A minibinder against bacterial NusG

The binder covers a surface of the transcription termination/antitermination protein NusG formed by two helices and the strands and loops beside them, a mixture of charged, small and aromatic side chains. All structures here are computed, and every change in binding is a prediction, not a measurement.

The target sequence is: MELISLNGHAWYAVYTQVNFEKRVAASLQAQGFEVFLPLMKGWDRRRGVLLWKPAFPRYLFVHCRLTPAEWRAVQKTRGVVEFVGMERPCPIPDEEIRSVWLTLNGTQGEVEGHPLLKVGDRVEVVAGPLKGVVGYLLEIGKQHRLVVGVELLGRAVSATVDAKMVRPCPF

The starting binder, of 80 residues, is: MSKHKQVGEAETEMEQNGREFLLTIRKFVDEDDEENPFYFSNVRPLDGSLDEETIRIIEEMGDIAARNPPELYEKLKELQ

Folding the sequences together gives this model.
Amino acid sequence: MELISLNGHAWYAVYTQVNFEKRVAASLQAQGFEVFLPLMKGWDRRRGVLLWKPAFPRYLFVHCRLTPAEWRAVQKTRGVVEFVGMERPCPIPDEEIRSVWLTLNGTQGEVEGHPLLKVGDRVEVVAGPLKGVVGYLLEIGKQHRLVVGVELLGRAVSATVDAKMVRPCPF
Amino acid sequence: MSKHKQVGEAETEMEQNGREFLLTIRKFVDEDDEENPFYFSNVRPLDGSLDEETIRIIEEMGDIAARNPPELYEKLKELQ
């Protein structure tokens, strides 16, 4: 059995059913997988207590060679939907995993979830007077400045919108 | 290609509800930054059980182990 090829281990993201992250992490650990489930502090309204909840809802990370046997074992675990990746599982860079770990440890889990938005990202305005506009982010802050244009014409306008009214809109 | 290098390991056997578990904490460094270690833990049943009670216990241990892995690692190393 030599499918794993080569150098061994990498981190892979696993997508789970809603609220199955901890159960899947425990199940994979029981099977002998090295698992990282990033947790952050959250408030549980039903229990009235602080507790640790997944920092990346519906995701956890598994460090493995991803042999066919490993792939099957993870896929068959209750609560697992799939490995993250288009056609094949896509390894997560080690430095991203390390940075997540260091951030959560250094803040004692006091972080906020955040979508990745950066200057140049294509976004859509989802509320307010510019609802439905698609553009490119020029500036990030309390209000975003975005460029909306017609590519064929080489022309554009720019506008300022409230940061809460935009979302990523990749092609 | 991984830049992570394992530089230590601590283990302890634990018992919960008549079942035995092995807690392992592995210490890593990045080759380019050996001054900022990070840690991953694993809990597994010593009898290989995958039943629902075993999984529930591991889930609870994982929450506890995740709170301060460097401190737990150092405590376990002191006991060896």
């Amino acid at each position: 059995m030599e499918l794993i090829s080569l150098n061994g281990h990498a981190w892979y993201a696993v997508y789970t059913q809603v609220n199955f992250e901890k159960r899947v992490a425990a199940s994979l650990q029981a099977q002998g997988f090295e698992v990282f489930l990033p947790l952050m502090k959250g408030w549980d309204r039903r229990r009235g207590v602080l507790l640790w909840k997944p920092a990346f809802p519906r995701y956890l990370f598994v460090h493995c060679r991803l042999t066919p046997a490993e792939w099957r074992a993870v896929q068959k675990t209750r609560g697992v939907v799939e490995f993250v990746g288009m056609e094949r599982p896509c390894p997560i860079p080690d430095e991203e995993i390390r940075s997540v770990w260091l951030t959560l440890n250094g803040t004692q889990g006091e972080v906020e979830g955040h979508p990745l938005l950066k200057v140049g990202d294509r976004v859509e305005v989802v509320a307010g007077p510019l609802k439905g506009v698609v553009g490119y982010l020029l500036e990030i802050g309390k209000q975003h400045r975005l460029v909306v244009g017609v590519e064929l014409l080489g022309r554009a306008v720019s506008a300022t919108v409230d940061a809460k009214m935009v979302r990523p809109c990749p092609f | 290609m991984s830049k992570h290098k394992q530089v230590g390991e601590a283990e302890t056997e634990m018992e919960q509800n008549g079942r035995e578990f092995l807690l392992t904490i592995r210490k890593f460094v990045d080759e380019d930054d050996e001054e900022n270690p990070f840690y991953f833990s694993n809990v597994r049943p010593l009898d290989g059980s995958l039943d629902e009670e075993t999984i529930r216990i591991i889930e609870e241990m994982g929450d506890i182990a995740a709170r301060n892995p460097p401190e737990l690692y150092e405590k376990l190393k002191e006991l060896q």

The binder's third strand runs from the target's Trp101 to its Gln29, while the binder's first helix lies along the target helix bearing Lys22 and Arg23. Each variant is built on the baseline, the best design so far, and compared with it.

We begin with K3M+D30E. The binder's Lys3 grazes the target's Asp94, and its Asp30 rests against the target's Arg98, close to the like charge of Glu95. Introduced into this binder, the pair is a large predicted setback, with no reliable pose. Losing a positive charge and lengthening an acid may both suit this acidic neighbourhood poorly.

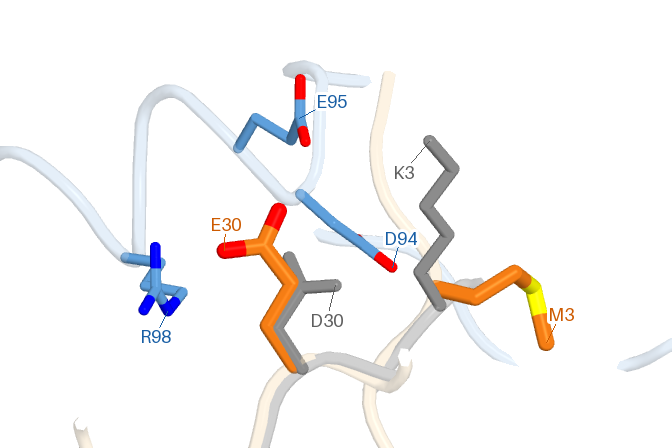
K3M+D30E laid onto the baseline pose near Asp94, Glu95 and Arg98, with old side chains gray, new ones orange and target residues blue. These views use one predicted model apiece and draw its polar contacts as dashes; the text counts only contacts that most of the models share.

In F28L+F40I+V43I+L50M, the binder's Phe28 skims the target's Glu34, and Phe40 sits against the target's Trp11, Phe36, Ile97 and Trp101. Val43 makes a backbone hydrogen bond to the target's Gln29, and Leu50 covers its Ala30 and Gln31. The variant behaves in the model like the baseline and is not kept. Ile43 and Met50 preserve the old contacts, while Ile40 loses the target's Ile97 and Trp101. A new salt bridge from the binder's Arg26 to the target's Glu34 may help compensate.

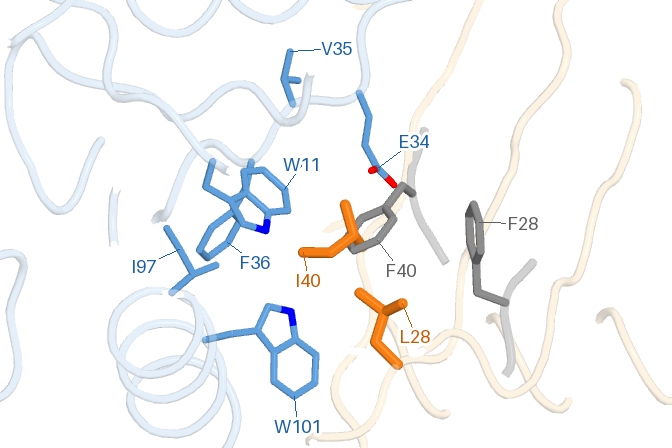
F40I and F28L near the target's Trp11, Glu34, Phe36, Ile97 and Trp101.

F38V+R56H replaces the binder's Phe38, which lies against the target's Arg98 and Trp101, and Arg56, which brushes the target's Arg23. Computed against the baseline, the outcome is strongly negative, and the binder cannot be placed with confidence. Valine is probably too short to replace the ring, though the second swap may contribute.

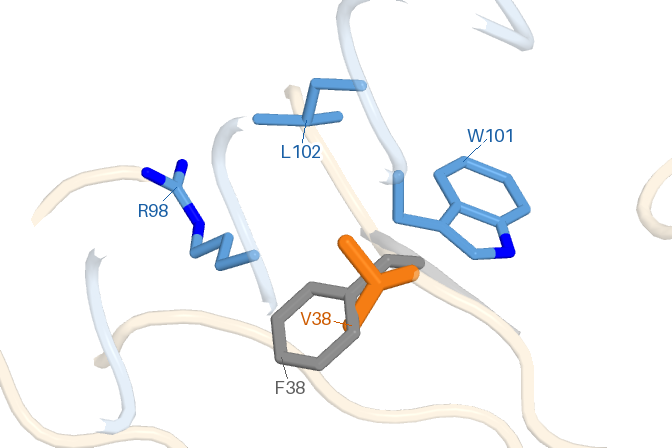
F38V laid onto the baseline pose by the target's Arg98, Trp101 and Leu102.

R26F+P37D+I58K+E59D alters the binder's Arg26, marginally touching the target's Glu34, and Pro37, marginally touching its Trp101 and Leu102. Ile58 nestles against the target's Ala26, Gln29 and Ala30, and Glu59 against its Lys22. In silico, these swaps should lower affinity sharply, and no dependable pose emerges. Lys58 is a plausible culprit, since it brings a charge onto a small nonpolar patch.

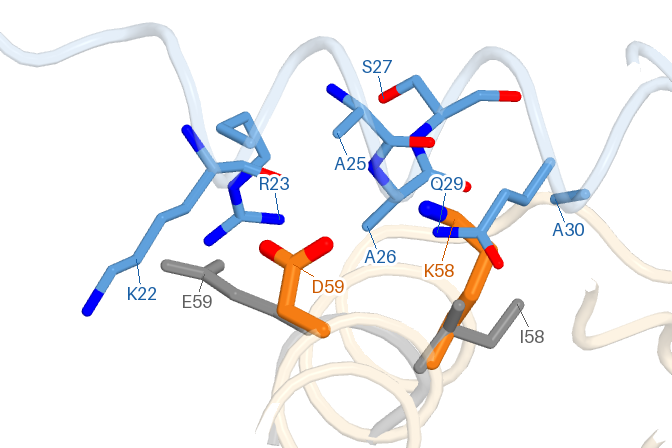
I58K and E59D laid onto the baseline pose along the target's Lys22, Ala26, Gln29 and Ala30.

F40M+L50Y+E52S+D63Q revisits the binder's Phe40, in the target's aromatic cluster, and Leu50, over the target's Ala30. It also changes Glu52, at the fringe of the target's Arg23, and Asp63, salt-bridged to the target's Lys22. The set is a major predicted setback and leaves the pose uncertain. Removing two acids opposite a basic helix could explain this, as could trading a rigid ring for flexible methionine.

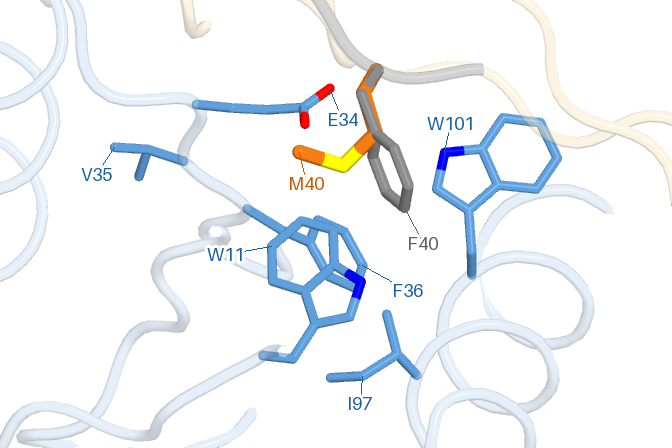
F40M laid onto the baseline pose among the target's Trp11, Phe36, Ile97 and Trp101.

F28R+L50Y changes the binder's Phe28, just reaching the target's Glu34, and Leu50, on the target's Ala30 and Gln31. This variant is modelled as equivalent to the baseline, which stays. The binder's Arg28 and Arg26 both pair with the target's Glu34, and Tyr50 hydrogen bonds to the target's Gln31. Such polar contacts may only repay the cost of shedding water. Tyr50 alone is unlikely to explain the previous result.

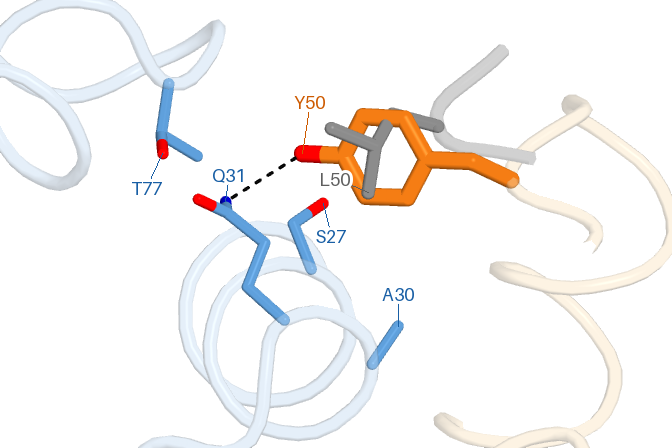
L50Y beside the target's Ser27, Ala30 and Gln31.

In E20K+R56D, the binder's Glu20 has no lasting target contact, and Arg56 lies at the edge of the target's Arg23. Computed against the baseline, the outcome is positive, and this becomes the new baseline. Lys20 stays off the target, but Asp56 forms a salt bridge with the target's Arg23, so turning repulsion into attraction is the likely gain. The binder's Asp30 also no longer sits close to the target's Glu95.

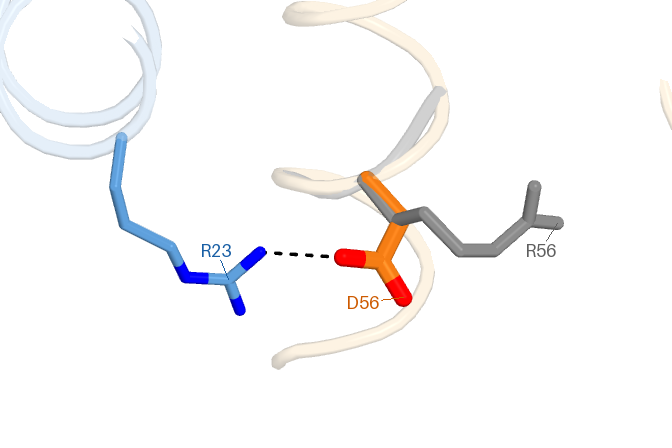
R56D facing the target's Arg23, with the old binder laid onto the new pose.

S2R+S49R+I55V+E59P changes two binder loop serines without steady contacts, along with Ile55, set against the target's Arg23, Ala26 and Ser27. Glu59 touches the target's Lys22 and now pairs with its Arg23. In silico, the swaps should greatly weaken binding, and no trustworthy pose is found. Proline removes the acid and lacks the backbone NH a helix needs, making it the leading suspect.

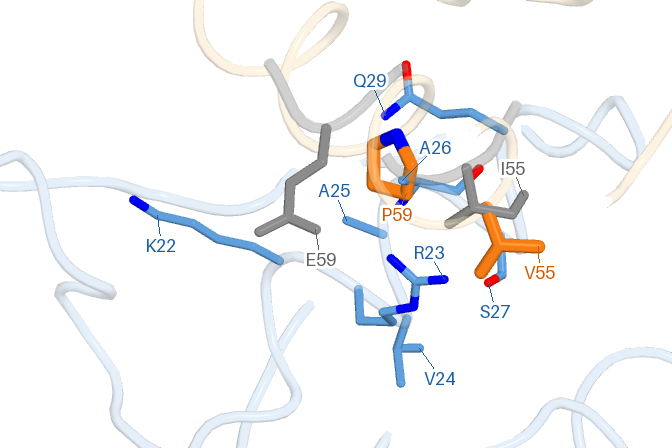
I55V and E59P laid onto the baseline pose by the target's Lys22, Arg23, Ala26 and Ser27.

H4N+G62S replaces the binder's His4, which leans on the target's Asp94 and hydrogen bonds to its backbone, and Gly62, which has no stable contact. The pair is a predicted improvement and is carried forward. Asn4 keeps the packing without the hydrogen bond, Ser62 hydrogen bonds to the target's Gln29, and the binder's Asn36 meets the target's Leu102. Serine may help by adding a polar partner with little bulk.

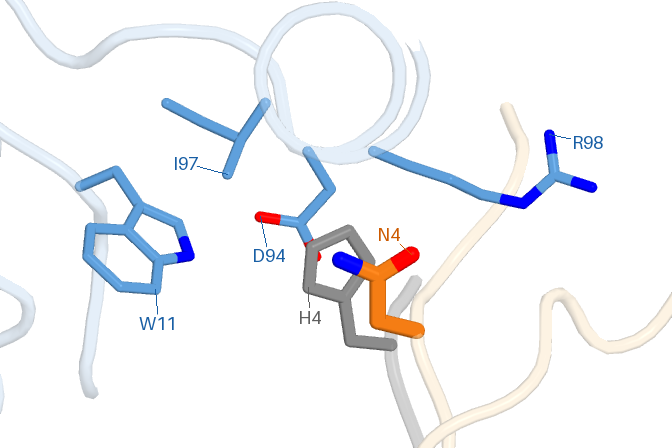
H4N near the target's Asp94, Ile97 and Arg98.

F38W+I58W enlarges the binder's Phe38, on the target's Arg98 and Trp101, and Ile58, on the target's Ala26, Gln29 and Ala30. The variant behaves in the model as a severely compromised binder. Both tryptophans reach additional target residues, yet the binder loses its Val43 backbone bond to the target's Gln29 and its packing on Asp94 and Leu102. The extra bulk probably shifts the binder out of its fit.

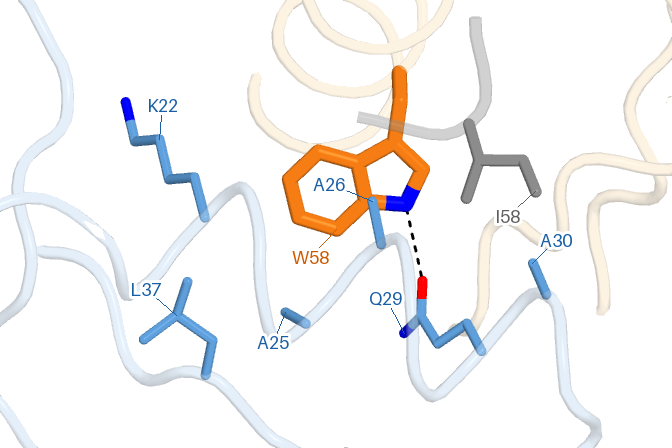
I58W against the target's Lys22, Ala25, Ala26 and Gln29.

K20E+P37V restores the acid at the binder's noncontacting position 20 and replaces Pro37, which grazes the target's Trp101 and Leu102. Computed against the baseline, the outcome is flat, and neither swap is kept. Val37 touches just as lightly, and the binder's Asn4 gains a hydrogen bond to the target's Arg98. The harmless reversal at position 20 suggests that R56D drove the earlier gain.

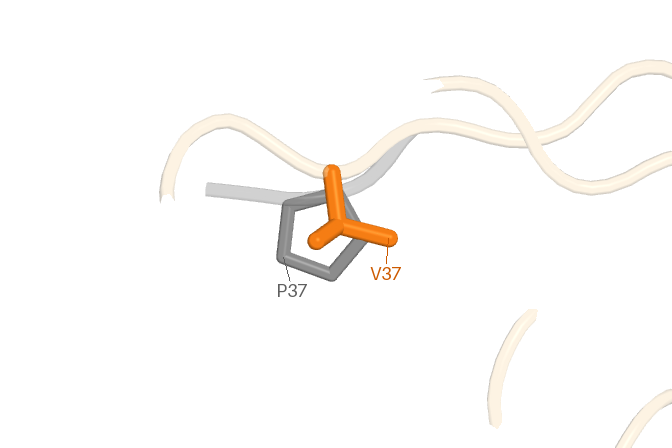
P37V, with no target residue near enough to be drawn.

In N36T+L50T+D63E+P69A, the binder's Asn36 touches the target's Leu102, and Leu50 the target's Ala30 and Gln31. Asp63 pairs with the target's Lys22, and Pro69 rests on its Trp101. In silico, the swaps should raise affinity, and all enter the baseline. Thr36 keeps its contact, while Thr50 and Ala69 largely give up theirs. The longer Glu63 retains the salt bridge and reaches the target's Leu39, a possible benefit, though no swap is isolated.

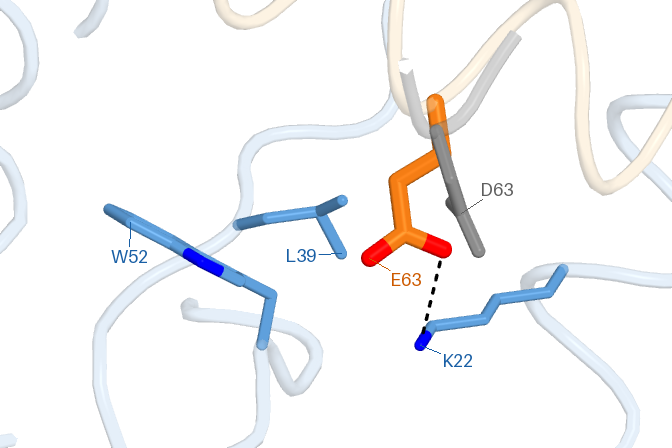
D63E near the target's Lys22, Leu39 and Trp52.

K3R+Y39K+I55A+E59M alters the binder's Lys3, skimming the target's Asp94 and Arg98, and Tyr39, which packs against the target's Trp101 and binds it through a backbone hydrogen bond. Ile55 and Glu59 both lie on the target's Arg23 and Ala26. Together the swaps are a large predicted setback, with no credible pose. Losing an aromatic ring, nonpolar bulk and a salt bridge at once probably undermines both ends of the interface.

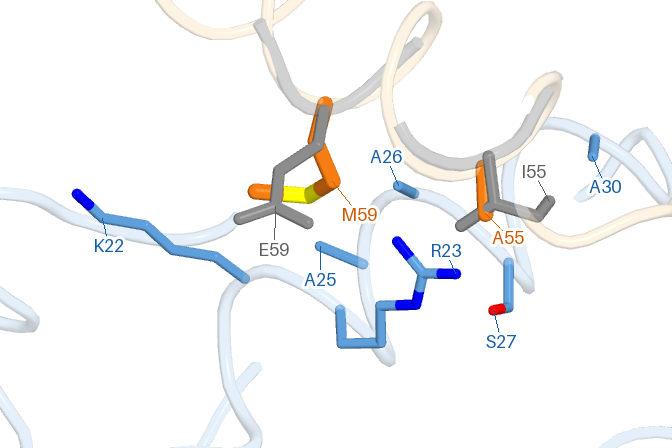
E59M and I55A laid onto the baseline pose by the target's Lys22, Arg23 and Ala26.

N42F+E63D changes the binder's Asn42, against the target's Gln29, and Glu63, on the target's Lys22 and Leu39. The variant is modelled as on a par with the baseline and is set aside. Phe42 lies on the target's Glu34 and Val35, while Asp63 loses the salt bridge. Either the effects cancel or neither matters much.

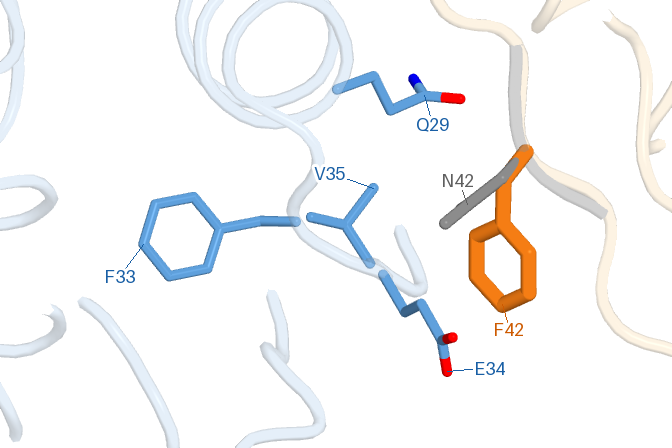
N42F near the target's Gln29, Glu34 and Val35, with the old binder laid onto the new pose.

N42E+E52R again replaces the binder's Asn42 beside the target's Gln29, along with Glu52, now salt-bridged to the target's Arg23. Computed against the baseline, the outcome is strongly negative, and the pose is unresolved. Both swaps plausibly create repulsion, Arg52 with the target's Arg23 and Glu42 with its Glu34.

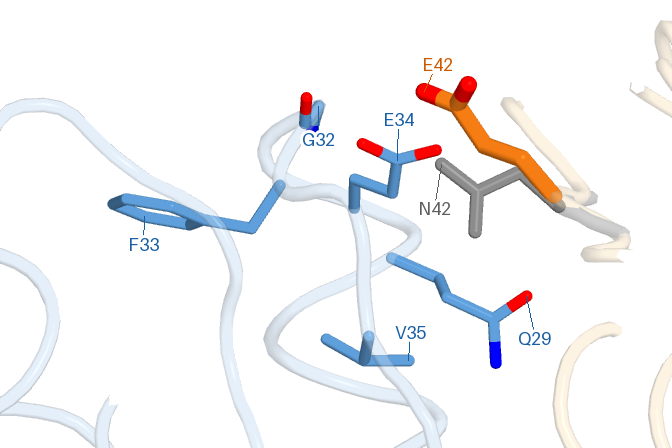
N42E laid onto the baseline pose near the target's Gln29, Phe33 and Glu34.

T50M+E52Y+D56H+R67W changes the binder's Thr50, just touching the target's Ala30, and Glu52 and Asp56, both paired with the target's Arg23. Arg67 lies on the target's Trp52. In silico, the set should lower affinity, so the baseline stands. Met50 gains packing and Trp67 spreads onto the target's Leu39, Gln108 and Gly109, but this apparently cannot repay the lost salt bridges.

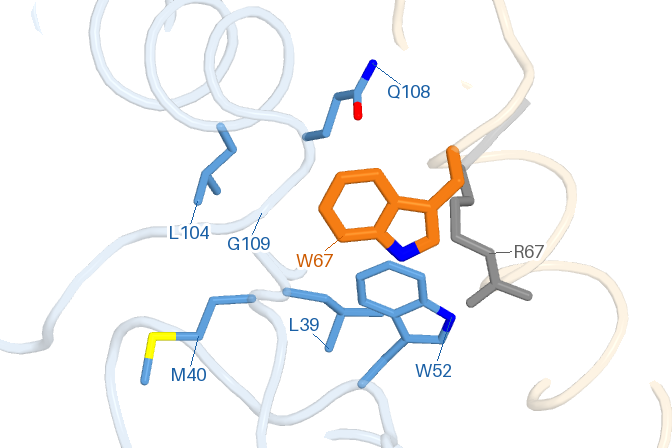
R67W among the target's Leu39, Trp52, Gln108 and Gly109.

The best design overall carries H4N+E20K+N36T+L50T+R56D+G62S+D63E+P69A. It has a confidently modelled interface and is predicted to bind far better than the starting design.

Its sequence is: MSKNKQVGEAETEMEQNGRKFLLTIRKFVDEDDEETPFYFSNVRPLDGSTDEETIDIIEEMSEIAARNAPELYEKLKELQ

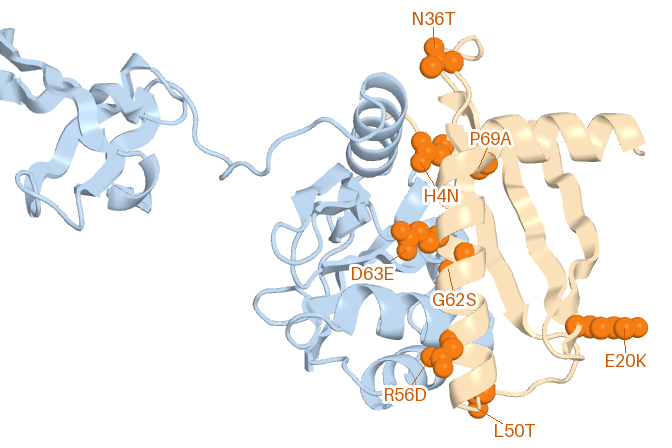
The final complex, with the target pale blue, the binder pale orange and side chains that differ from the start as orange spheres.

The predictions favor a binder that meets the target's Arg23 with acids at positions 52, 56 and 59, with Glu63 facing the target's Lys22. They favor keeping isoleucine at binder positions 55 and 58 over the target's Ala26, and a small polar Ser62 beside its Gln29. Around the target's Trp101, they favor the binder's aromatic Phe38, Tyr39 and Phe40, although isoleucine at 40 is tolerated in one combination, together with the backbone hydrogen bonds from binder positions 39 and 43. Binder positions 20, 28 and 50 appear permissive.

Since swaps always come in groups, the warnings are inferences: avoid positive charge facing the target's Arg23, an acid at binder position 42, proline within the contacting helix, and large changes of size or charge at binder positions 38 and 58. On this surface, the predictions favor matched charges and a close fit over added bulk.